Side-chain replacements in an antibody Fv against a bacterial nucleotidyl transferase domain protein

The target was a bacterial polymerase nucleotidyl transferase domain-containing protein.

Target sequence: MPRITPYDEQILTYMKAHGASRVGVFGSYARGEARKDSDLDLLVSFSQQQSLLGLIRMERELSELVGVKIDLLTEQAISPYLIERIRRELKVIPQ

Starting Fv, with the heavy and light chains each numbered sequentially: VH: EVQLVQSGAEVKKPGSSVKVSCKASGGTSSNYITSWVRQAPGQGLEWMGGILPSLGITNYAQKFQGRVTITADESTSTAYMELSSLRSEDTAVYYCARLDFGPDEDVPDEISWGQGTLVTVSS VL: NFMLTQPHSVSESPGKTVTISCTRSSGSISSRYVYWYQQRPGSAPTTVIYRNDERQSGVPDRFSGSIDSSSNSASLTISGLKTEDEADYYCQSSDFFSMTRVFGGGTKLTVL

Here is the predicted structure of the unmutated complex.
Amino acid sequence: MPRITPYDEQILTYMKAHGASRVGVFGSYARGEARKDSDLDLLVSFSQQQSLLGLIRMERELSELVGVKIDLLTEQAISPYLIERIRRELKVIPQ
Amino acid sequence: EVQLVQSGAEVKKPGSSVKVSCKASGGTSSNYITSWVRQAPGQGLEWMGGILPSLGITNYAQKFQGRVTITADESTSTAYMELSSLRSEDTAVYYCARLDFGPDEDVPDEISWGQGTLVTVSS
Amino acid sequence: NFMLTQPHSVSESPGKTVTISCTRSSGSISSRYVYWYQQRPGSAPTTVIYRNDERQSGVPDRFSGSIDSSSNSASLTISGLKTEDEADYYCQSSDFFSMTRVFGGGTKLTVL
């Protein structure tokens, strides 16, 4: 399976251990345009509801683990106007 | 406050391996990353890799991929770095550094450093 | 791949202010966090600045970190210089396309 990011394995292992049922990449990394200025955009589905503080903690820890700024989003947090655009470019990290 | 104590200096022959330990005391968090950084004589710092022990996740610098193995034993609060196929240019002081994540946003994250372990590779 | 360029040395008198720069050769300085470490002669490094501008616990507030996107650089500023500040200072940031973290070449600060 082709890698979406250099960090796919680390991201998947970390997020699964924190209750993720699905981990998707969107934005510049998903489009193959991650060059100089890209944060790593993740859309994550959780089997249990996550607190805001819990999401901020995961974002911080994962960012330090992989060495890149992570923008961690959930489907609950995304506006309806954005979700369609994100889903069109979304690349799910394979299990 | 976390204190990191590393194993003692070692002298090795080319082609052999070395395993350096880094034992933490005073830390209570299960959320931490331990990294390994080396410094050749008269040179700057060079990152080698790191581990998140709670999940066994490792990252290695591409330069060391295939020669370095980083492990951790949470029961003894000890991390290890093993470097194989040693050469004279591997002569350096090897440091561990540990990033402890604060339990919430009001407690800052902190990075602590071990005292360093001199590894000398000579014939 | 990228480099972090620091001046080889800087010097200043006690009580004055010094700024140590850290310039990124490719990719934006603001897209990855910058860390600053102090290393006194014969000692292990210690952490001064975490994630661009956050002082580590126990670091005096006369130490500060900043990012300047226009020059693509980070800076460590030390005000009220003391003789104990004499040390090597390293910046660190992450590679854009790999998991490798990169240190700057280091800056020797002399307090005259």

All structures and outcomes described here are computed predictions, and none was measured.

1. For heavy G102W, in CDR-H3, the predicted binding outlook was strongly negative against the starting design, which served as the first baseline. The glycine backbone had hydrogen-bonded to target R60. With tryptophan there, the Fv could not be placed reliably, so a lack of room for the indole is only an inference.

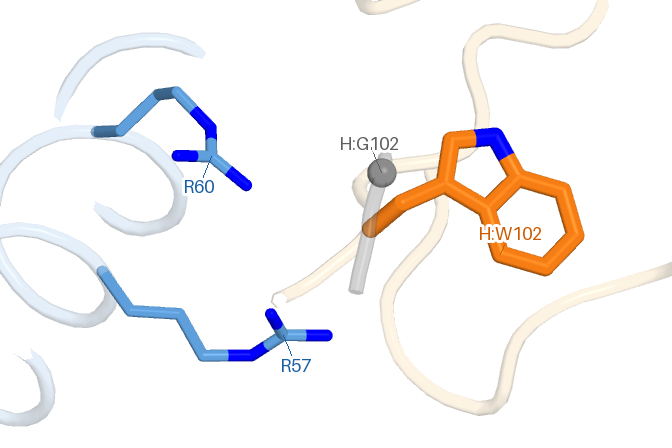
Heavy G102W laid onto the earlier design's pose near target R57 and R60, with the old side chain gray, the new one orange and target residues blue. Dashes in these pictures mark polar contacts in a single prediction; the discussion ignores those that don't recur across predictions.

2. The light R51L variant was predicted to be a far worse binder than the baseline. This CDR-L2 arginine had formed a salt bridge with target E64 while sitting close to the like charge of target R60. Leucine can provide neither the attraction nor the repulsion, and it gave no dependable pose, suggesting that the attraction mattered more.

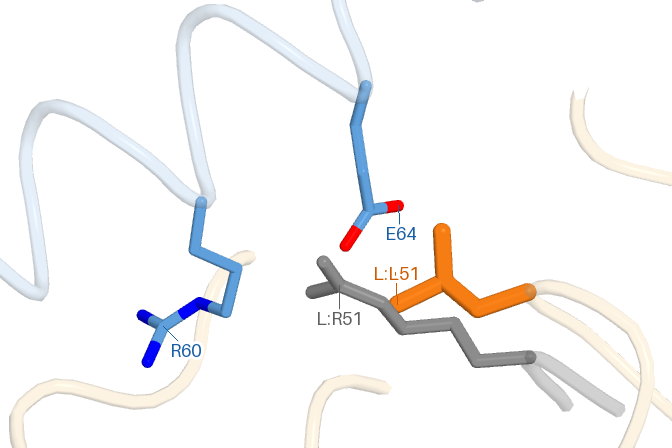
Light R51L beside target R60 and E64.

3. For heavy I33L, the computed result was a loss of binding relative to the baseline. The CDR-H1 isoleucine had rested against target E64 and L65, on a helix, whereas the leucine variant's placement was uncertain. The two side chains match in size and are similarly hydrophobic, so the position of the branch probably matters here.

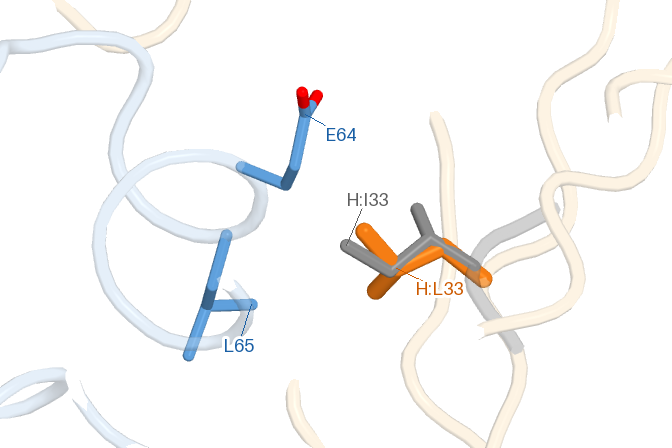
Heavy I33L beside target E64 and L65.

4. With heavy F101H, the modelled outlook for binding was much poorer than the baseline's. The CDR-H3 phenylalanine had lain across target E61 and E64, and histidine yielded no trustworthy complex. Glutamates offer methylene groups as well as charge, and a smaller, more polar ring may cover those less well.

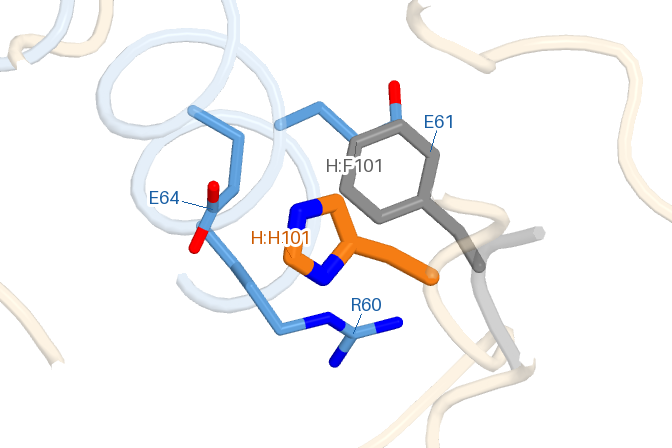
Heavy F101H laid onto the earlier design's pose, with target R60, E61 and E64.

5. The heavy N31S + heavy G102A + light M99G variant was a better predicted binder and became the baseline. Heavy S31 kept the hydrogen bond to target E61 without the asparagine's packing, and heavy A102 kept the backbone bond to target R60. In CDR-L3, light G99 traded the methionine's contact with target Y7 and Q10 for a backbone hydrogen bond to Y7. Nearby, the backbones of light F96 and F97 gained bonds to target Y29 and Y7, respectively, and the close approach of like charges between light R51 and target R60 disappeared. Because the replacements came together, this comparison credits none individually.

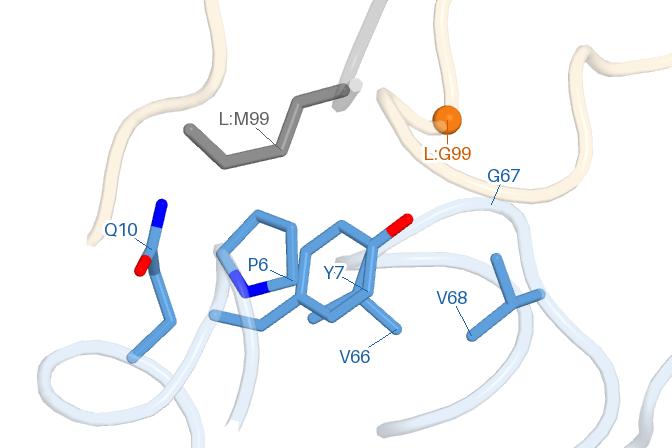
Light M99G among target P6, Y7, Q10 and V66 to V68.

6. Light R101E resulted in a large loss of predicted binding relative to the new baseline. The CDR-L3 arginine had hydrogen-bonded to the backbone of target E64. No reliable pose emerged for glutamate, but the chemistry suggests a reason: a carboxylate cannot donate a hydrogen bond to a backbone carbonyl, and it brings negative charge toward an acidic residue.

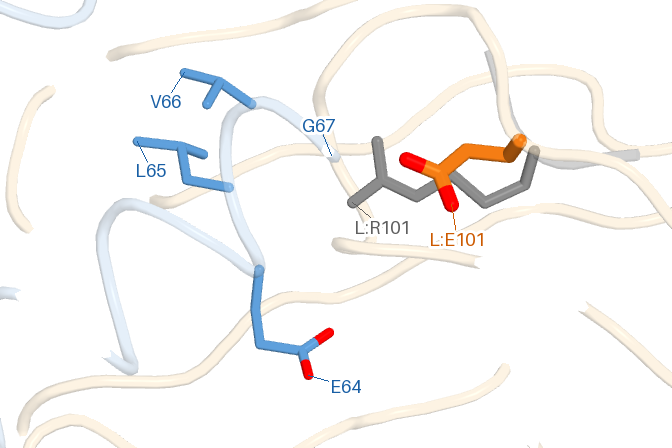
Light R101E laid onto the earlier design's pose, with target E64 to G67.

7. The computed binding outlook for heavy I33N was strongly negative, and the baseline stood. Isoleucine had provided a nonpolar surface against target E64 and L65, while asparagine left the binding mode unresolved. Taken with the leucine result, this suggests that the site needs both hydrophobicity and a particular shape.

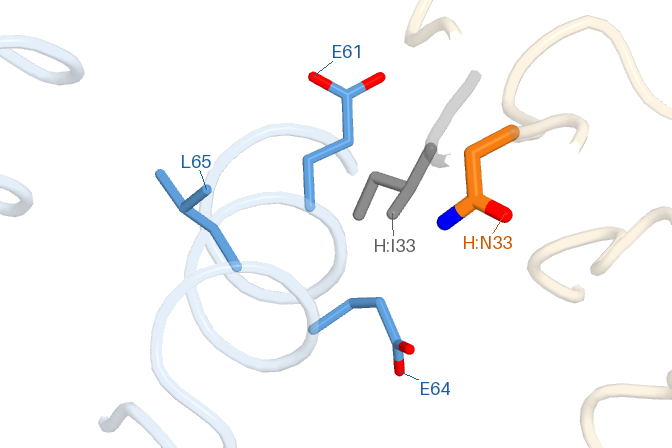
Heavy I33N beside target E61, E64 and L65.

8. The heavy I57H + heavy A102Q + light R32W variant was modelled as a far worse binder than the baseline. Heavy I57, in CDR-H2, had nestled among target Q10, T13, Y14 and L65, and the heavy A102 backbone had bonded to target R60. Light R32, in CDR-L1, had touched target V68 and bonded to the backbone of target S38. The variant had no credible pose. Added polarity at the first site or added bulk at the others could have been responsible, and the effects cannot be separated.

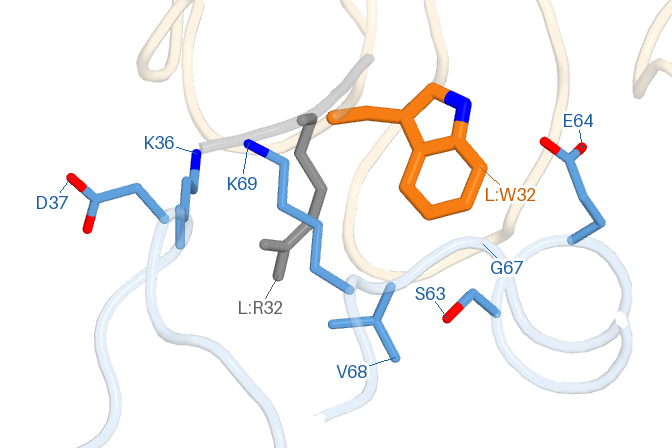
Light R32W with nearby target residues, including K36, D37, G67, V68 and K69.

9. For light R32Y, the result was a large gain in predicted binding, and this variant became the baseline. Tyrosine kept the contact with target V68 but gave up the arginine's bond to the target S38 backbone. Light S31 gained a backbone-to-backbone bond with target K69, and heavy N59 gained contact with target Y7 and a hydrogen bond to target Q10. Meanwhile, light F96 and F97 lost their backbone bonds to target Y29 and Y7, and light F96 left target D37. The tyrosine's own contacts do not explain so large a gain; it may have let the surrounding loops settle better.

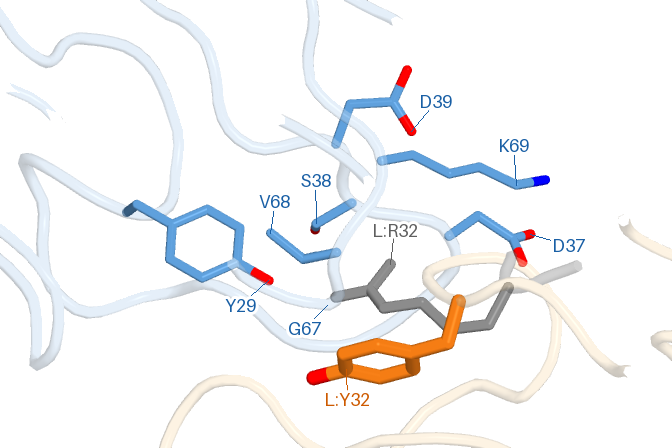
Light R32Y among target Y29, D37 to D39 and G67 to K69.

10. Light F96Q had a negative predicted binding outlook against that baseline. By now this CDR-L3 phenylalanine occupied a largely hydrophobic pocket formed by target T5, P6, Y7, Y29, L40, V66 and V68. Glutamine touched target K36 and V68 and made hydrogen bonds with target Y7, Y29 and the backbone of K36 and D37. Heavy N59 also lost its interactions with target Y7, Q10 and L65. The new polar bonds apparently did not repay the loss of a buried ring, perhaps because polar groups must shed water to make them.

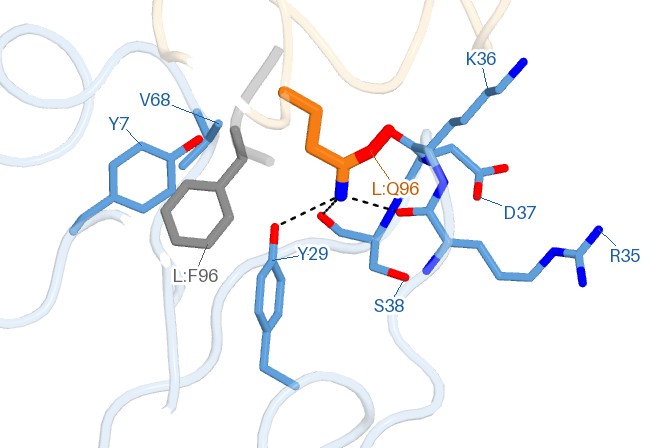
Light F96Q among target Y7, Y29, R35 to S38 and V68.

11. The light F97W variant was predicted to be about as good a binder as the baseline and was not carried forward. Phenylalanine had leaned on target Y29 and A34; tryptophan kept Y29 and reached target P6 in place of A34. The larger ring seems to have exchanged one small nonpolar contact for another.

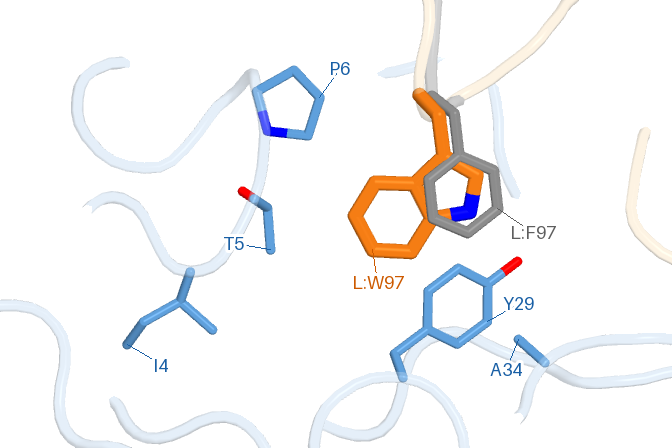
Light F97W near target I4 to P6, Y29 and A34.

12. For light Y50N, the modelled result was weaker binding than the baseline. Although a framework residue, the tyrosine had both lain against target E64 and hydrogen-bonded to it. The shorter asparagine made no persistent contact, and neighbouring light R51 lost its salt bridge to target E64 and its bond to the target R60 backbone. The ring therefore probably helps position that arginine too.

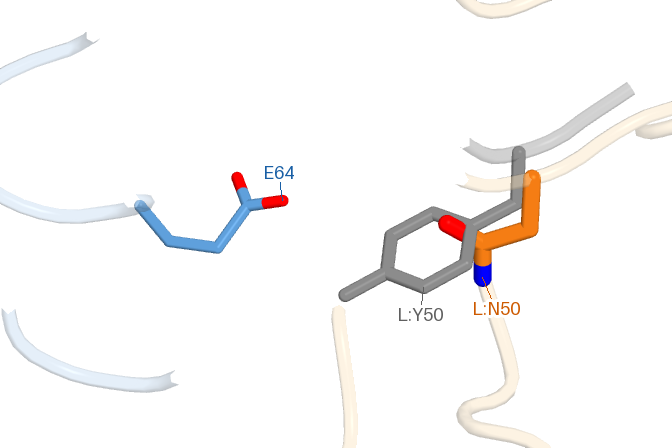
Light Y50N beside target E64.

13. The predicted outlook for light Y32P was negative relative to the baseline. Where tyrosine had covered target V68, proline only grazed target G67. Light S31 lost its backbone-to-backbone pairing with target K69, though it bonded to that residue another way and touched target D37. Heavy N59 lost target Y7 and Q10, while the light F96 backbone gained a bond to Y7. Proline's short reach and constrained backbone may both have disturbed the loop's fit.

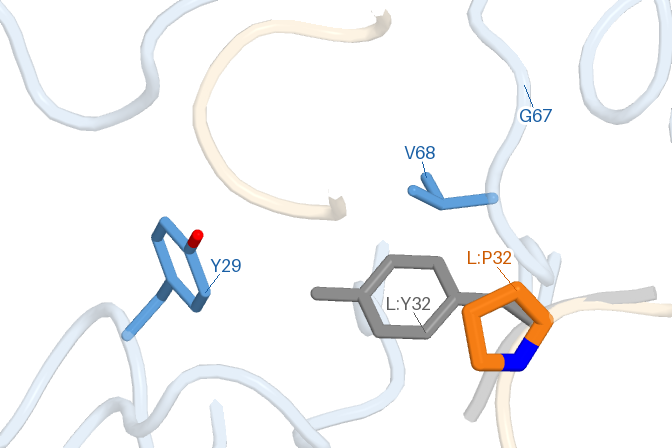
Light Y32P near target Y29, G67 and V68.

14. The light S31T variant was computed to be a worse binder than the baseline. Serine had sat against target S38 and paired its backbone with that of target K69. Threonine instead hydrogen-bonded to the backbone of target D37. Its extra methyl group may have pushed this part of CDR-L1 out of register.

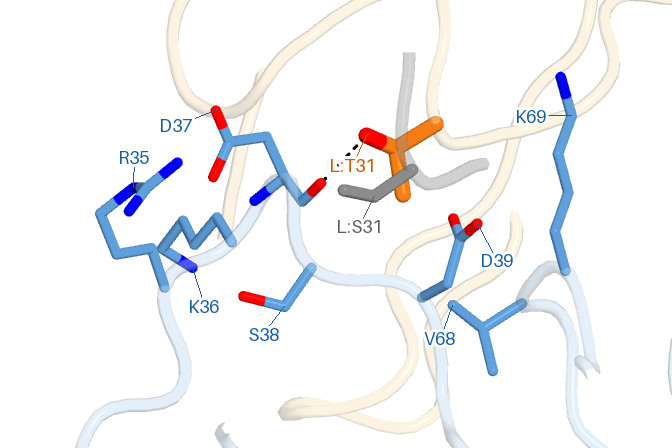
Light S31T among target R35 to D39, V68 and K69.

15. Light R51S produced a large loss of predicted binding relative to the baseline. Arginine had lain along target R60 and E64, bonding to the backbone of the first and forming a salt bridge with the second. Serine managed only a hydrogen bond to target R60. Heavy F101 gained contact with that residue, but light Y50 lost its bond to target E64, and heavy N59 lost target Y7 and Q10. As with leucine, the likely deficit was a long, positive side chain able to reach the glutamate.

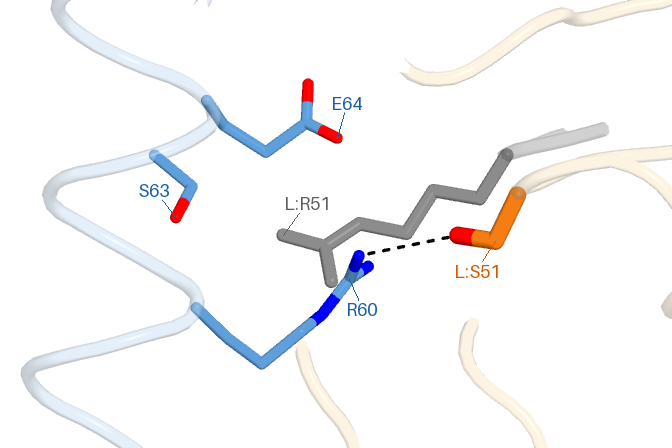
Light R51S beside target R60, S63 and E64.

16. For light S31G, the predicted binding outlook was roughly neutral, and the baseline kept its serine. Glycine gave up the contact with target S38 but preserved the backbone pairing with target K69, and light Y35 gained contact with target E64. Set beside threonine, this suggests that the main chain matters more here than the hydroxyl.

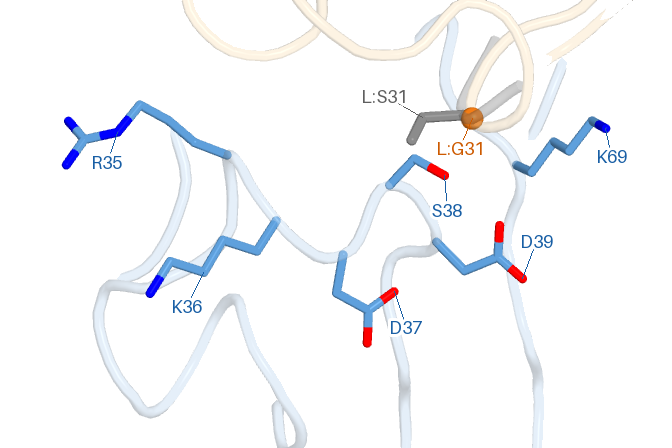
Light S31G among target R35 to D39 and K69.

17. The light G99M variant was a better predicted binder than the baseline and was kept. Restoring the starting methionine exchanged a backbone bond to target Y7 for side-chain packing against target P6 and Y7. Light Y32 gained contact with target G67 and light Y35 with target E64, while heavy N59 lost target Y7. Covering more nonpolar surface plausibly explains the gain. Glycine may thus have contributed little to variant 5, although its surroundings had since changed.

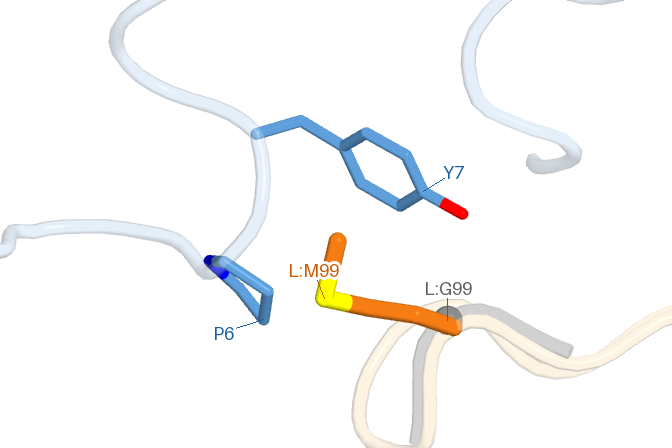
Light G99M beside target P6 and Y7.

Variant 17 was the best design overall and was predicted to bind far better than the start, with a confidently modelled interface. Its net replacements were heavy N31S + heavy G102A + light R32Y.

Final sequence: VH: EVQLVQSGAEVKKPGSSVKVSCKASGGTSSSYITSWVRQAPGQGLEWMGGILPSLGITNYAQKFQGRVTITADESTSTAYMELSSLRSEDTAVYYCARLDFAPDEDVPDEISWGQGTLVTVSS VL: NFMLTQPHSVSESPGKTVTISCTRSSGSISSYYVYWYQQRPGSAPTTVIYRNDERQSGVPDRFSGSIDSSSNSASLTISGLKTEDEADYYCQSSDFFSMTRVFGGGTKLTVL

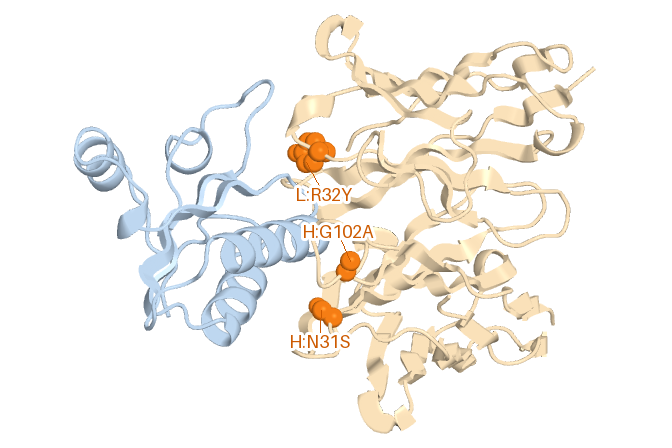
The whole final complex, with the target pale blue, the binder pale orange and the side chains that differ from the start as orange spheres.

The predictions favored a binder that surrounds target E64 and its helix with both polar and nonpolar groups. Light R51 supplied the salt bridge, light Y35 and Y50 supplied hydrogen bonds and ring surface, and light R101 bonded to the backbone of target E64 and L65. On the heavy chain, the preferred residues were a beta-branched hydrophobe at I33 and a nonpolar ring at F101. Heavy L52, L55 and I57 covered the patch around target Y14, though none was tested alone.

Against the target's loops, the models favored tyrosine at light 32, phenylalanine in the pocket at light 96 and methionine at light 99. Light 97 accepted phenylalanine or tryptophan, and light 31 accepted serine or glycine. The predictions argued against removing the arginines at light 51 and 101, shortening light Y50, or putting polar residues at heavy 33, heavy 101 or light 96. They also disfavored tryptophan at heavy 102, threonine at light 31 and proline at light 32, where loop geometry appeared to limit what fits.